# Side-chain changes in a minibinder against a plant SHSP domain

The binder covers a surface of β-strands, a helical segment and adjoining loops on its target, an SHSP (small heat shock protein) domain-containing protein from Mesangiospermae.

Target sequence: MTNTTSKDVAAFTDAKVDWRETPEAHVFKADLPGLKKEEVKVEVEDGNILQISGKRSSENEEKNDKWHRVERSSGKFMRRFKLPENAKVEEVKASMEKGVLSVTVPKMPERKPEVKSIDISG

Starting design, a helical minibinder of 68 residues: SREEARVENLRFTVNTLLDEMLKDGEMRREAERFKRKAARYRNDSRGFIRLVEREFVRLYDRWERRRQ

This is the structural model for those sequences.
Amino acid sequence: MTNTTSKDVAAFTDAKVDWRETPEAHVFKADLPGLKKEEVKVEVEDGNILQISGKRSSENEEKNDKWHRVERSSGKFMRRFKLPENAKVEEVKASMEKGVLSVTVPKMPERKPEVKSIDISG
Amino acid sequence: SREEARVENLRFTVNTLLDEMLKDGEMRREAERFKRKAARYRNDSRGFIRLVEREFVRLYDRWERRRQ
Repeated sequence: MTNTTSKDVAAFTDAKVDWRETPEAHVFKADLPGLKKEEVKVEVEDGNILQISGKRSSENEEKNDKWHRVERSSGKFMRRFKLPENAKVEEVKASMEKGVLSVTVPKMPERKPEVKSIDISG
Repeated sequence: SREEARVENLRFTVNTLLDEMLKDGEMRREAERFKRKAARYRNDSRGFIRLVEREFVRLYDRWERRRQ
């Protein structure tokens, strides 16, 4: 039986995400209250786009349940960030504690080419 | 402002997902149509948010299903 929706509207959850750059890393912190770490994904696409997404999975239902009011969001969200070229995307680390997700993206070492002296003949 | 920064991130999120949909030939026409609509809201943050909620979420859900 198809579930007909009268309105084709879904809200993106407004996750509060801070992005801070230190000399060593890009650090993202997101407040994701009520989500378990298994319900959150941290991905890097094309080597330069950090994607943080989530979806509440406990949608158990409910054959005999009565719902008198439903006001909580569907639990889906997605945020994407363009990482600068100095990001070491292979070394991204993520952790989650007490509803706060931390994603740390180390920066590549700052390296300048060695200066070459060119002899002048003559 | 905070609301403007949120809308800018929403625009980035939507645009990068549309670029991925453009790589999917089955979604290309719909993604291009949405991009044209969204261009009309370049300076209208609230209108853009409503457009995303009304149309983009459905478009994204359809694309996600195709990829399963």

All structures and binding outcomes here are computed predictions, and none is measured. Each mutant is made from the baseline, the best design up to that point, and compared with it. Changes always refer to binder residues.

## Helices 1 and 3

In the F12L mutant, on helix 1, predicted recognition of the target is poorer than in the baseline. Neither this mutant nor the starting design docks reliably, so contacts cannot explain the cost of replacing the aromatic ring.

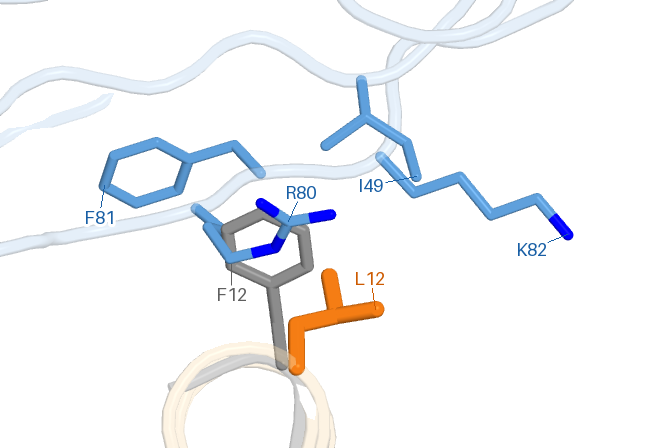
F12L near target I49, R80, F81 and K82, with the old side chain gray, the new one orange and target residues blue. The close-ups each come from a single predicted structure, whose polar contacts are dashed; the text goes by what most predictions agree on, which may be fewer bonds.

With N9S on helix 1 and Y60A on helix 3, the binder is predicted to underperform the baseline. Both side chains shrink, but the placement stays uncertain and their effects cannot be separated.

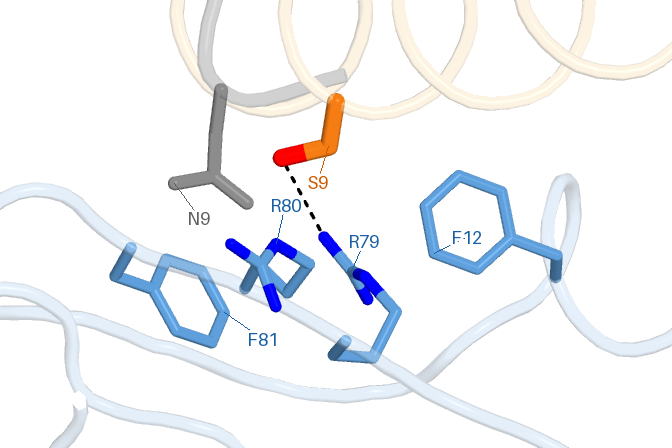
N9S with target F12, R79, R80 and F81.

R54Y and R58L together appear to impair modelled binding. They trade positive charges on helix 3 for more hydrophobic groups, with no dependable complex to show why this is unfavorable.

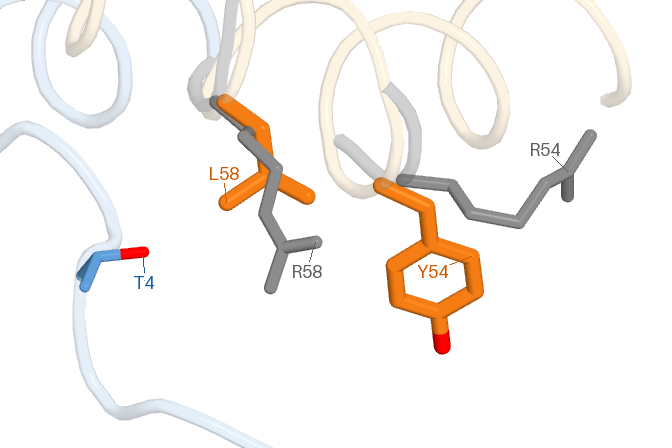
R54Y and R58L with target T4.

Once L17E is introduced on helix 1, the predicted interaction weakens. A carboxylate may be costly where leucine offers a nonpolar surface, although the docking is too uncertain to confirm this.

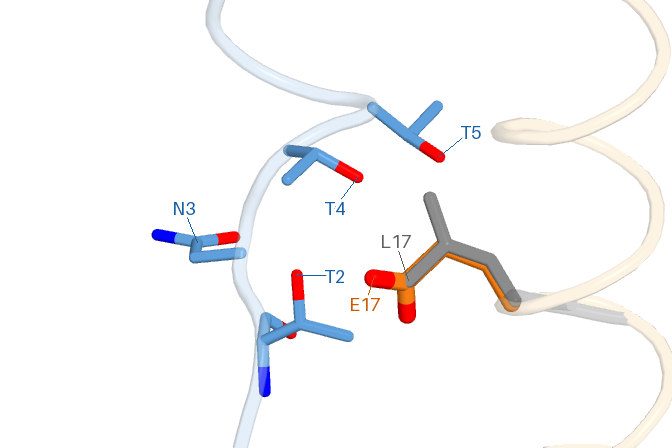
L17E with target T2, N3, T4 and T5.

The E20Y mutant's predicted affinity decreases. An aromatic ring replaces an acid on helix 1, and the binder still has no well-defined position.

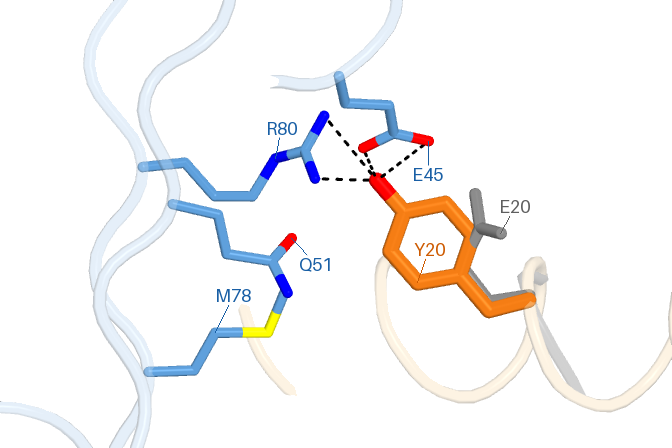
E20Y with target E45, Q51, M78 and R80.

In the mutant pairing T13D on helix 1 with R54K on helix 3, computed recognition is poorer. T13D adds a charge and is chemically the larger change, but no reliable contacts implicate either one.

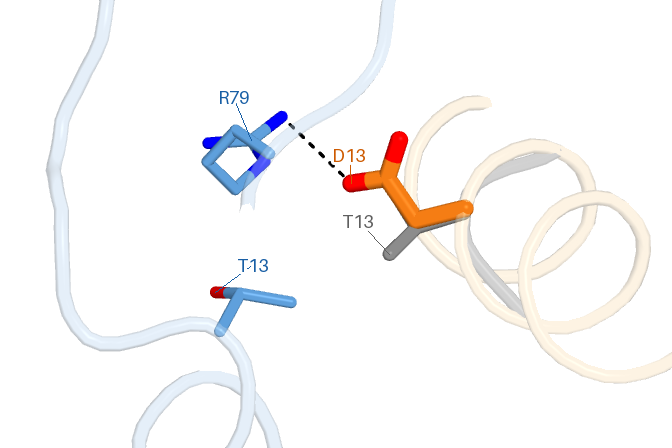
Binder T13D with target T13 and R79.

Carrying V57L and Y60I on helix 3, the binder is predicted to perform about like the baseline. Both positions remain hydrophobic and the docking remains unresolved, and the pair is not kept.

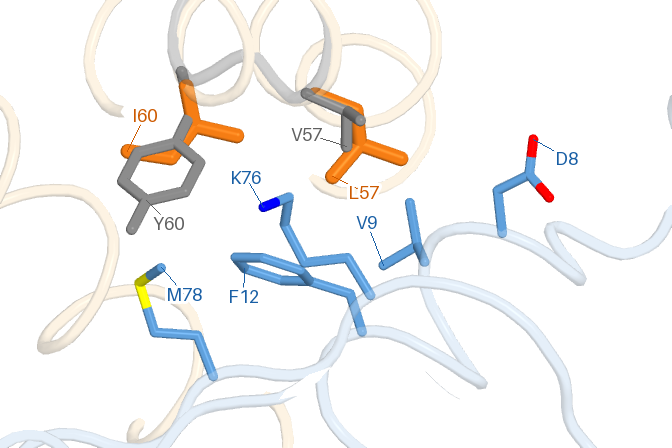
V57L and Y60I with target D8, V9, F12, K76 and M78.

E53S with V57P appears to impair predicted binding. Proline lacks the backbone NH that a helix uses for hydrogen bonding and may distort helix 3, an inference from chemistry alone.

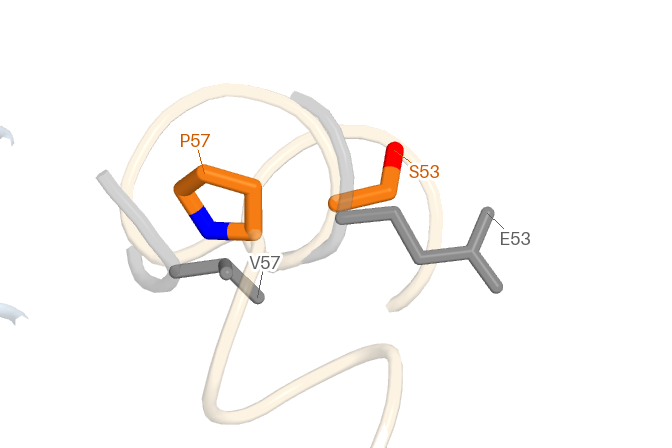
E53S and V57P, with no target residue near enough to draw.

Once T13Q lengthens this polar side chain on helix 1, the modelled interaction weakens. Both replacements of T13 accompany a loss, suggesting a preference for threonine that the uncertain structures cannot explain.

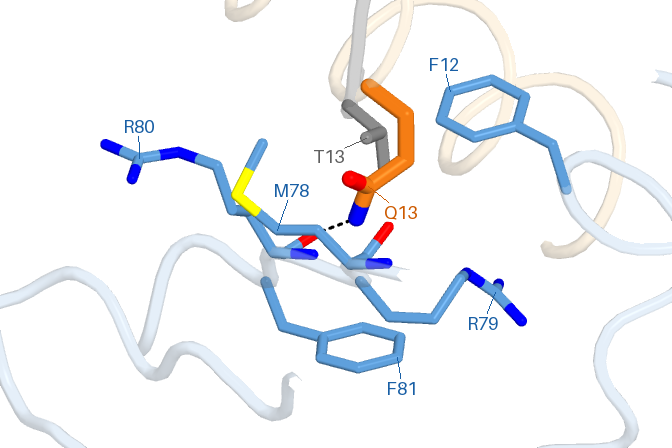
T13Q with target F12, M78, R79, R80 and F81.

Expected affinity decreases in the T16F mutant. A bulky ring replaces a small hydroxyl-bearing side chain on helix 1, again without trustworthy contacts. The starting design is still the baseline.

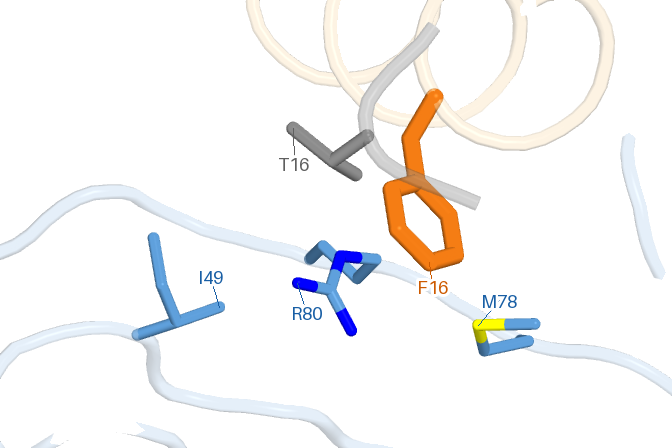
T16F with target I49, M78 and R80.

## The target's N-terminal helix and nearby strands

In the E53A mutant, predicted recognition improves over the baseline. The binder now takes a defined position, in which A53 on helix 3 only grazes target T13. So little contact suggests that the gain comes from removing a long, charged side chain beside the target's helix, or from alanine's preference for helices. The earlier E53S also removes the charge, but its accompanying proline may mask any benefit. E53A is carried forward.

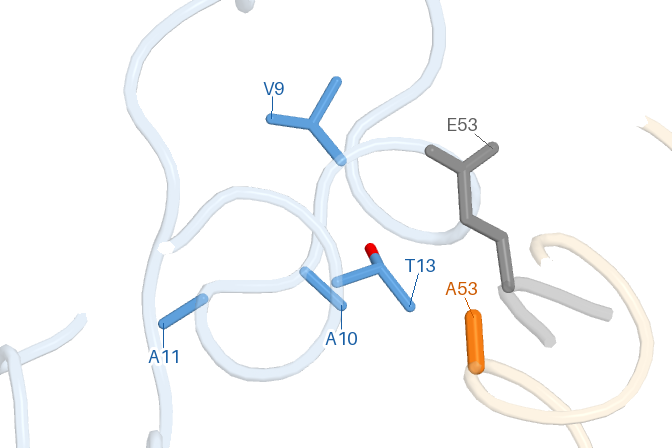
E53A with target V9, A10, A11 and T13.

With R6Y and E20D on helix 1, the binder is predicted to outperform the baseline by a wide margin. Beforehand, R6 lies against the similarly charged target K16, and E20 sits near the acidic target D46. Afterwards, Y6 hydrogen-bonds to the backbone of target T13, and the shorter D20 forms a salt bridge with target R80. Elsewhere, the backbone of binder T16 gains a hydrogen bond to target R80, and binder Y60 meets target K76.

Each change replaces a likely repulsion with a favorable polar contact. That plausibly explains the gain, although neither is tested alone. Both join the baseline.

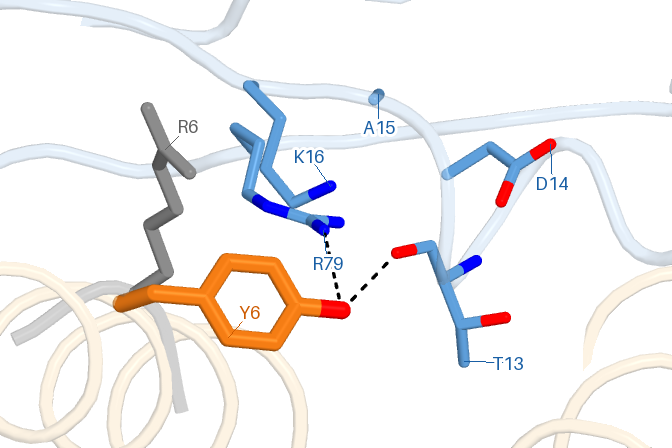
R6Y with target T13, D14, A15, K16 and R79.

## The strand surface around target K76 and M78

E64Y, late in helix 3, appears to improve predicted binding. E64 forms a salt bridge with target K76, whereas Y64 rests against both K55 and K76 of the target. Binder F12 also gains contact with target I49, and binder Y60 with target F77. Lysine has a long hydrocarbon stem, and covering such stems with a ring may be worth more here than an ion pair that competes with water. E64Y is kept.

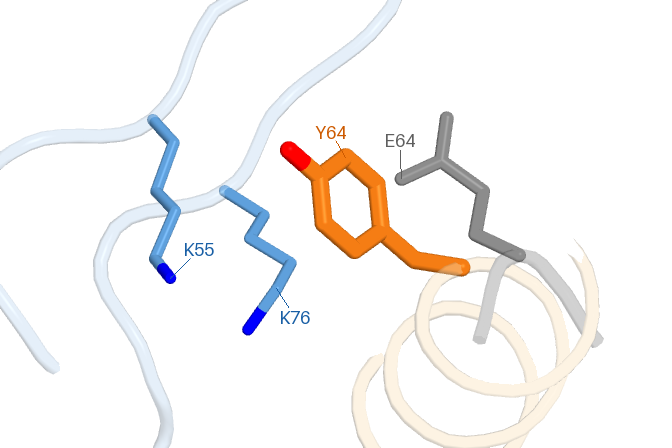
E64Y with target K55 and K76.

Once L17W and Y60I are introduced, the predicted interaction weakens sharply. In the baseline, L17 on helix 1 lies against target M78 and R80, while Y60 on helix 3 spans target F12, K76, F77 and M78. The mutant no longer docks reliably. Tryptophan may crowd the first site, and isoleucine may be too short for the second. Either could account for the loss.

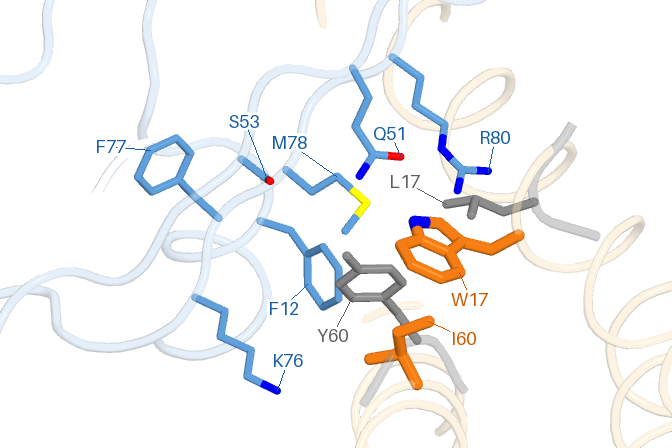
L17W and Y60I with target F12, K76, F77, M78 and R80.

## Helix 1 along target R80 to K82

The T16Y mutant's computed affinity decreases greatly. T16 hydrogen-bonds to target R80 through both its backbone and its side chain, and with tyrosine the complex loses its defined arrangement. Together with T16F, this suggests that a large ring fits poorly here, even one that retains a hydroxyl.

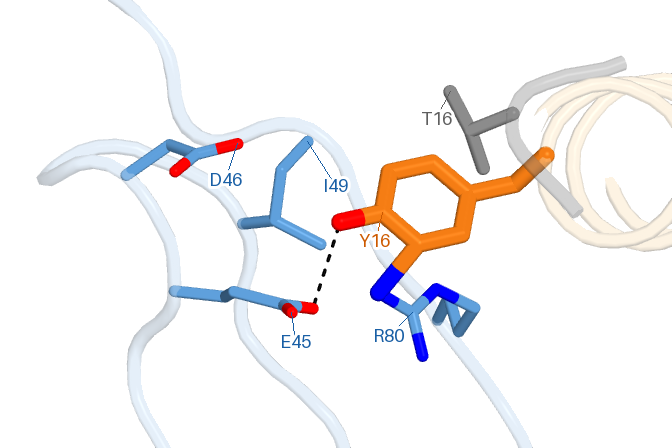
T16Y with target E45, D46, I49 and R80.

In the mutant combining Y6V and T16Q, predicted recognition is far poorer than in the baseline. Y6 hydrogen-bonds to the backbone of target T13 and leans on target K16, and valine has neither its hydroxyl nor its reach. Glutamine can form hydrogen bonds but may be too long to meet target R80 as T16 does. The mutant has no dependable placement, so the share of each change is unknown.

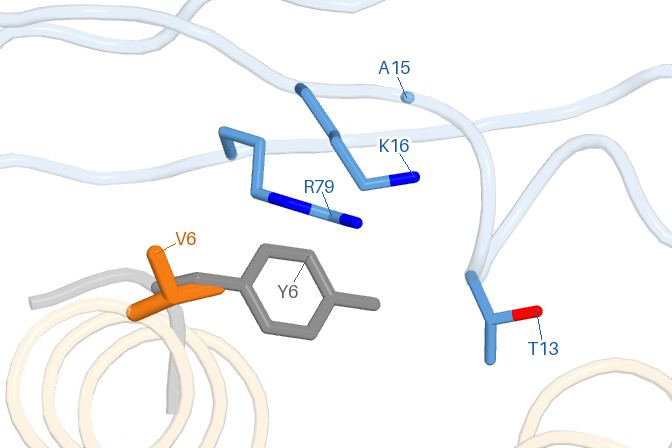
Y6V overlaid on the earlier design's pose, with target T13, A15, K16 and R79.

With F12Y on helix 1 and V57I on helix 3, the binder is predicted to underperform the baseline. Y12 keeps phenylalanine's contacts with target R80, F81 and K82 but loses target I49. I57 still touches target F12 and also reaches target A10, while binder Y64 loses target K55. The larger isoleucine may shift helix 3, although this pair cannot establish the cause.

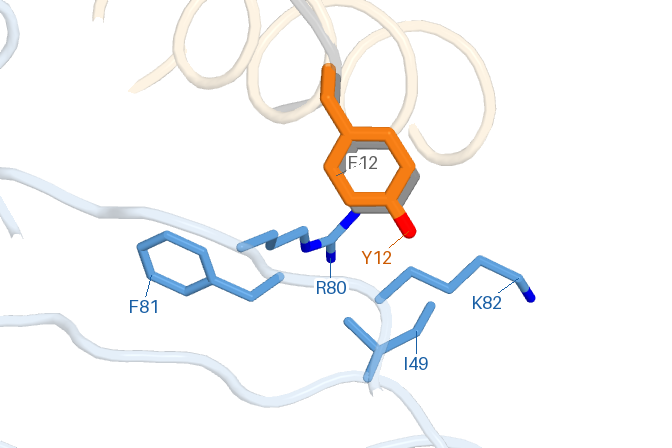
F12Y, from the mutant with V57I, beside target I49, R80, F81 and K82.

F12L, now made in the current baseline, appears to impair modelled binding severely. Binder F12 sits among target I49, R80, F81 and K82, and with leucine the docking becomes uncertain. Leucine is unfavorable in both backgrounds tested, which suggests that this patch needs a broad, flat ring as well as hydrophobicity.

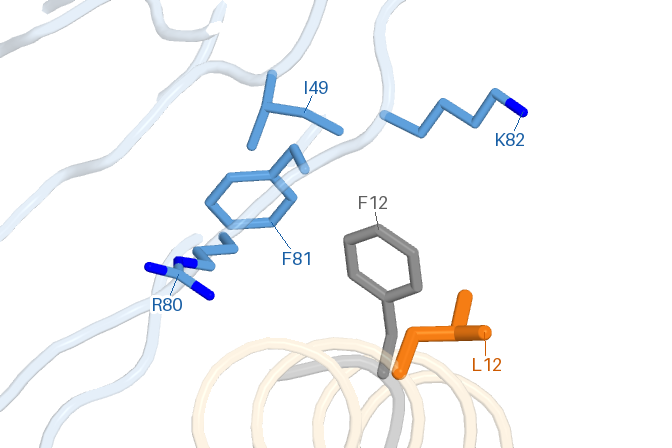
F12L overlaid on the earlier design's pose, with target I49, R80, F81 and K82.

Once F12Y is introduced with R62E on helix 3, the predicted interaction strengthens. Y12 again contacts target R80, F81 and K82 and gives up target I49, while position 62 makes no lasting target contact as either residue. The contacts therefore do not explain the gain. Reducing the binder's positive charge may suit a site rich in lysine and arginine, or may stabilize the binder itself. F12Y appears in both a losing and a winning pair, and neither it nor R62E is tested alone. Both changes are kept.

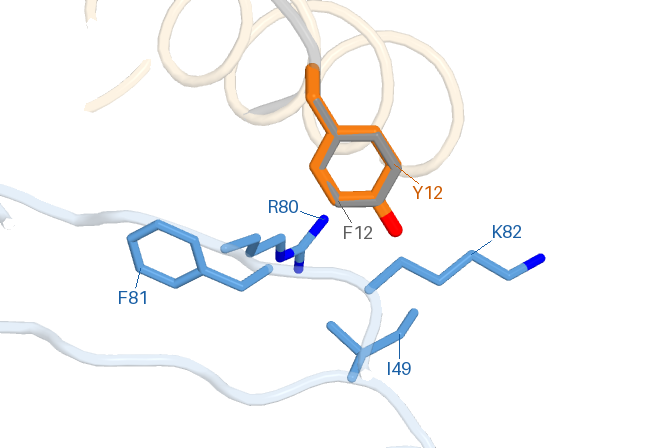
F12Y, from the mutant with R62E, beside target I49, R80, F81 and K82.

## The whole interface

The best design overall carries R6Y, F12Y, E20D, E53A, R62E and E64Y. It is predicted to bind far better than the starting design, and its interface is modelled with confidence.

Final sequence: SREEAYVENLRYTVNTLLDDMLKDGEMRREAERFKRKAARYRNDSRGFIRLVAREFVRLYDEWYRRRQ

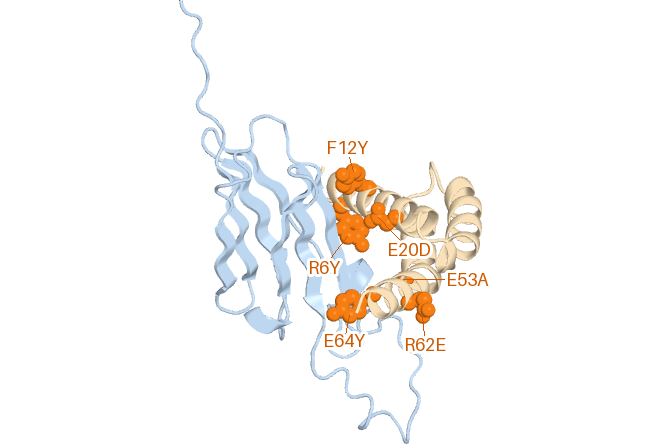
The final complex, with the target pale blue, the binder pale orange and side chains that differ from the start as orange spheres.

The predictions favor a helix 1 that follows the target strand from M78 to K82, with compact polar side chains gathered around target R80. Binder N9 and T13 hydrogen-bond to that arginine's backbone, T16 adds further hydrogen bonding, and D20 pairs with its charge. Beside them, the favored residues are an aromatic ring at binder position 12 and leucine at 17. Near the start of the helix, binder Y6 bonds to the backbone of target T13, and binder R2 forms a salt bridge with target D18.

Against the target's helical F12 and T13, the models favor a nonpolar face, supplied by binder L10, I49, V52, F56 and V57, with a small alanine at 53. Of these, L10, I49, V52 and F56 are never varied, so their support comes from the modelled structure alone. Binder Y60 links this helical patch to the strands, D61 pairs with target K76, and Y64 covers target K55 and K76.

The predictions argue against like charges facing target K16 or D46, glutamate at binder position 17 or 53, bulky rings at 16 and leucine at 12. Less directly, the paired changes caution against proline in helix 3, tryptophan at 17 and removal of the tyrosines at 6 and 60.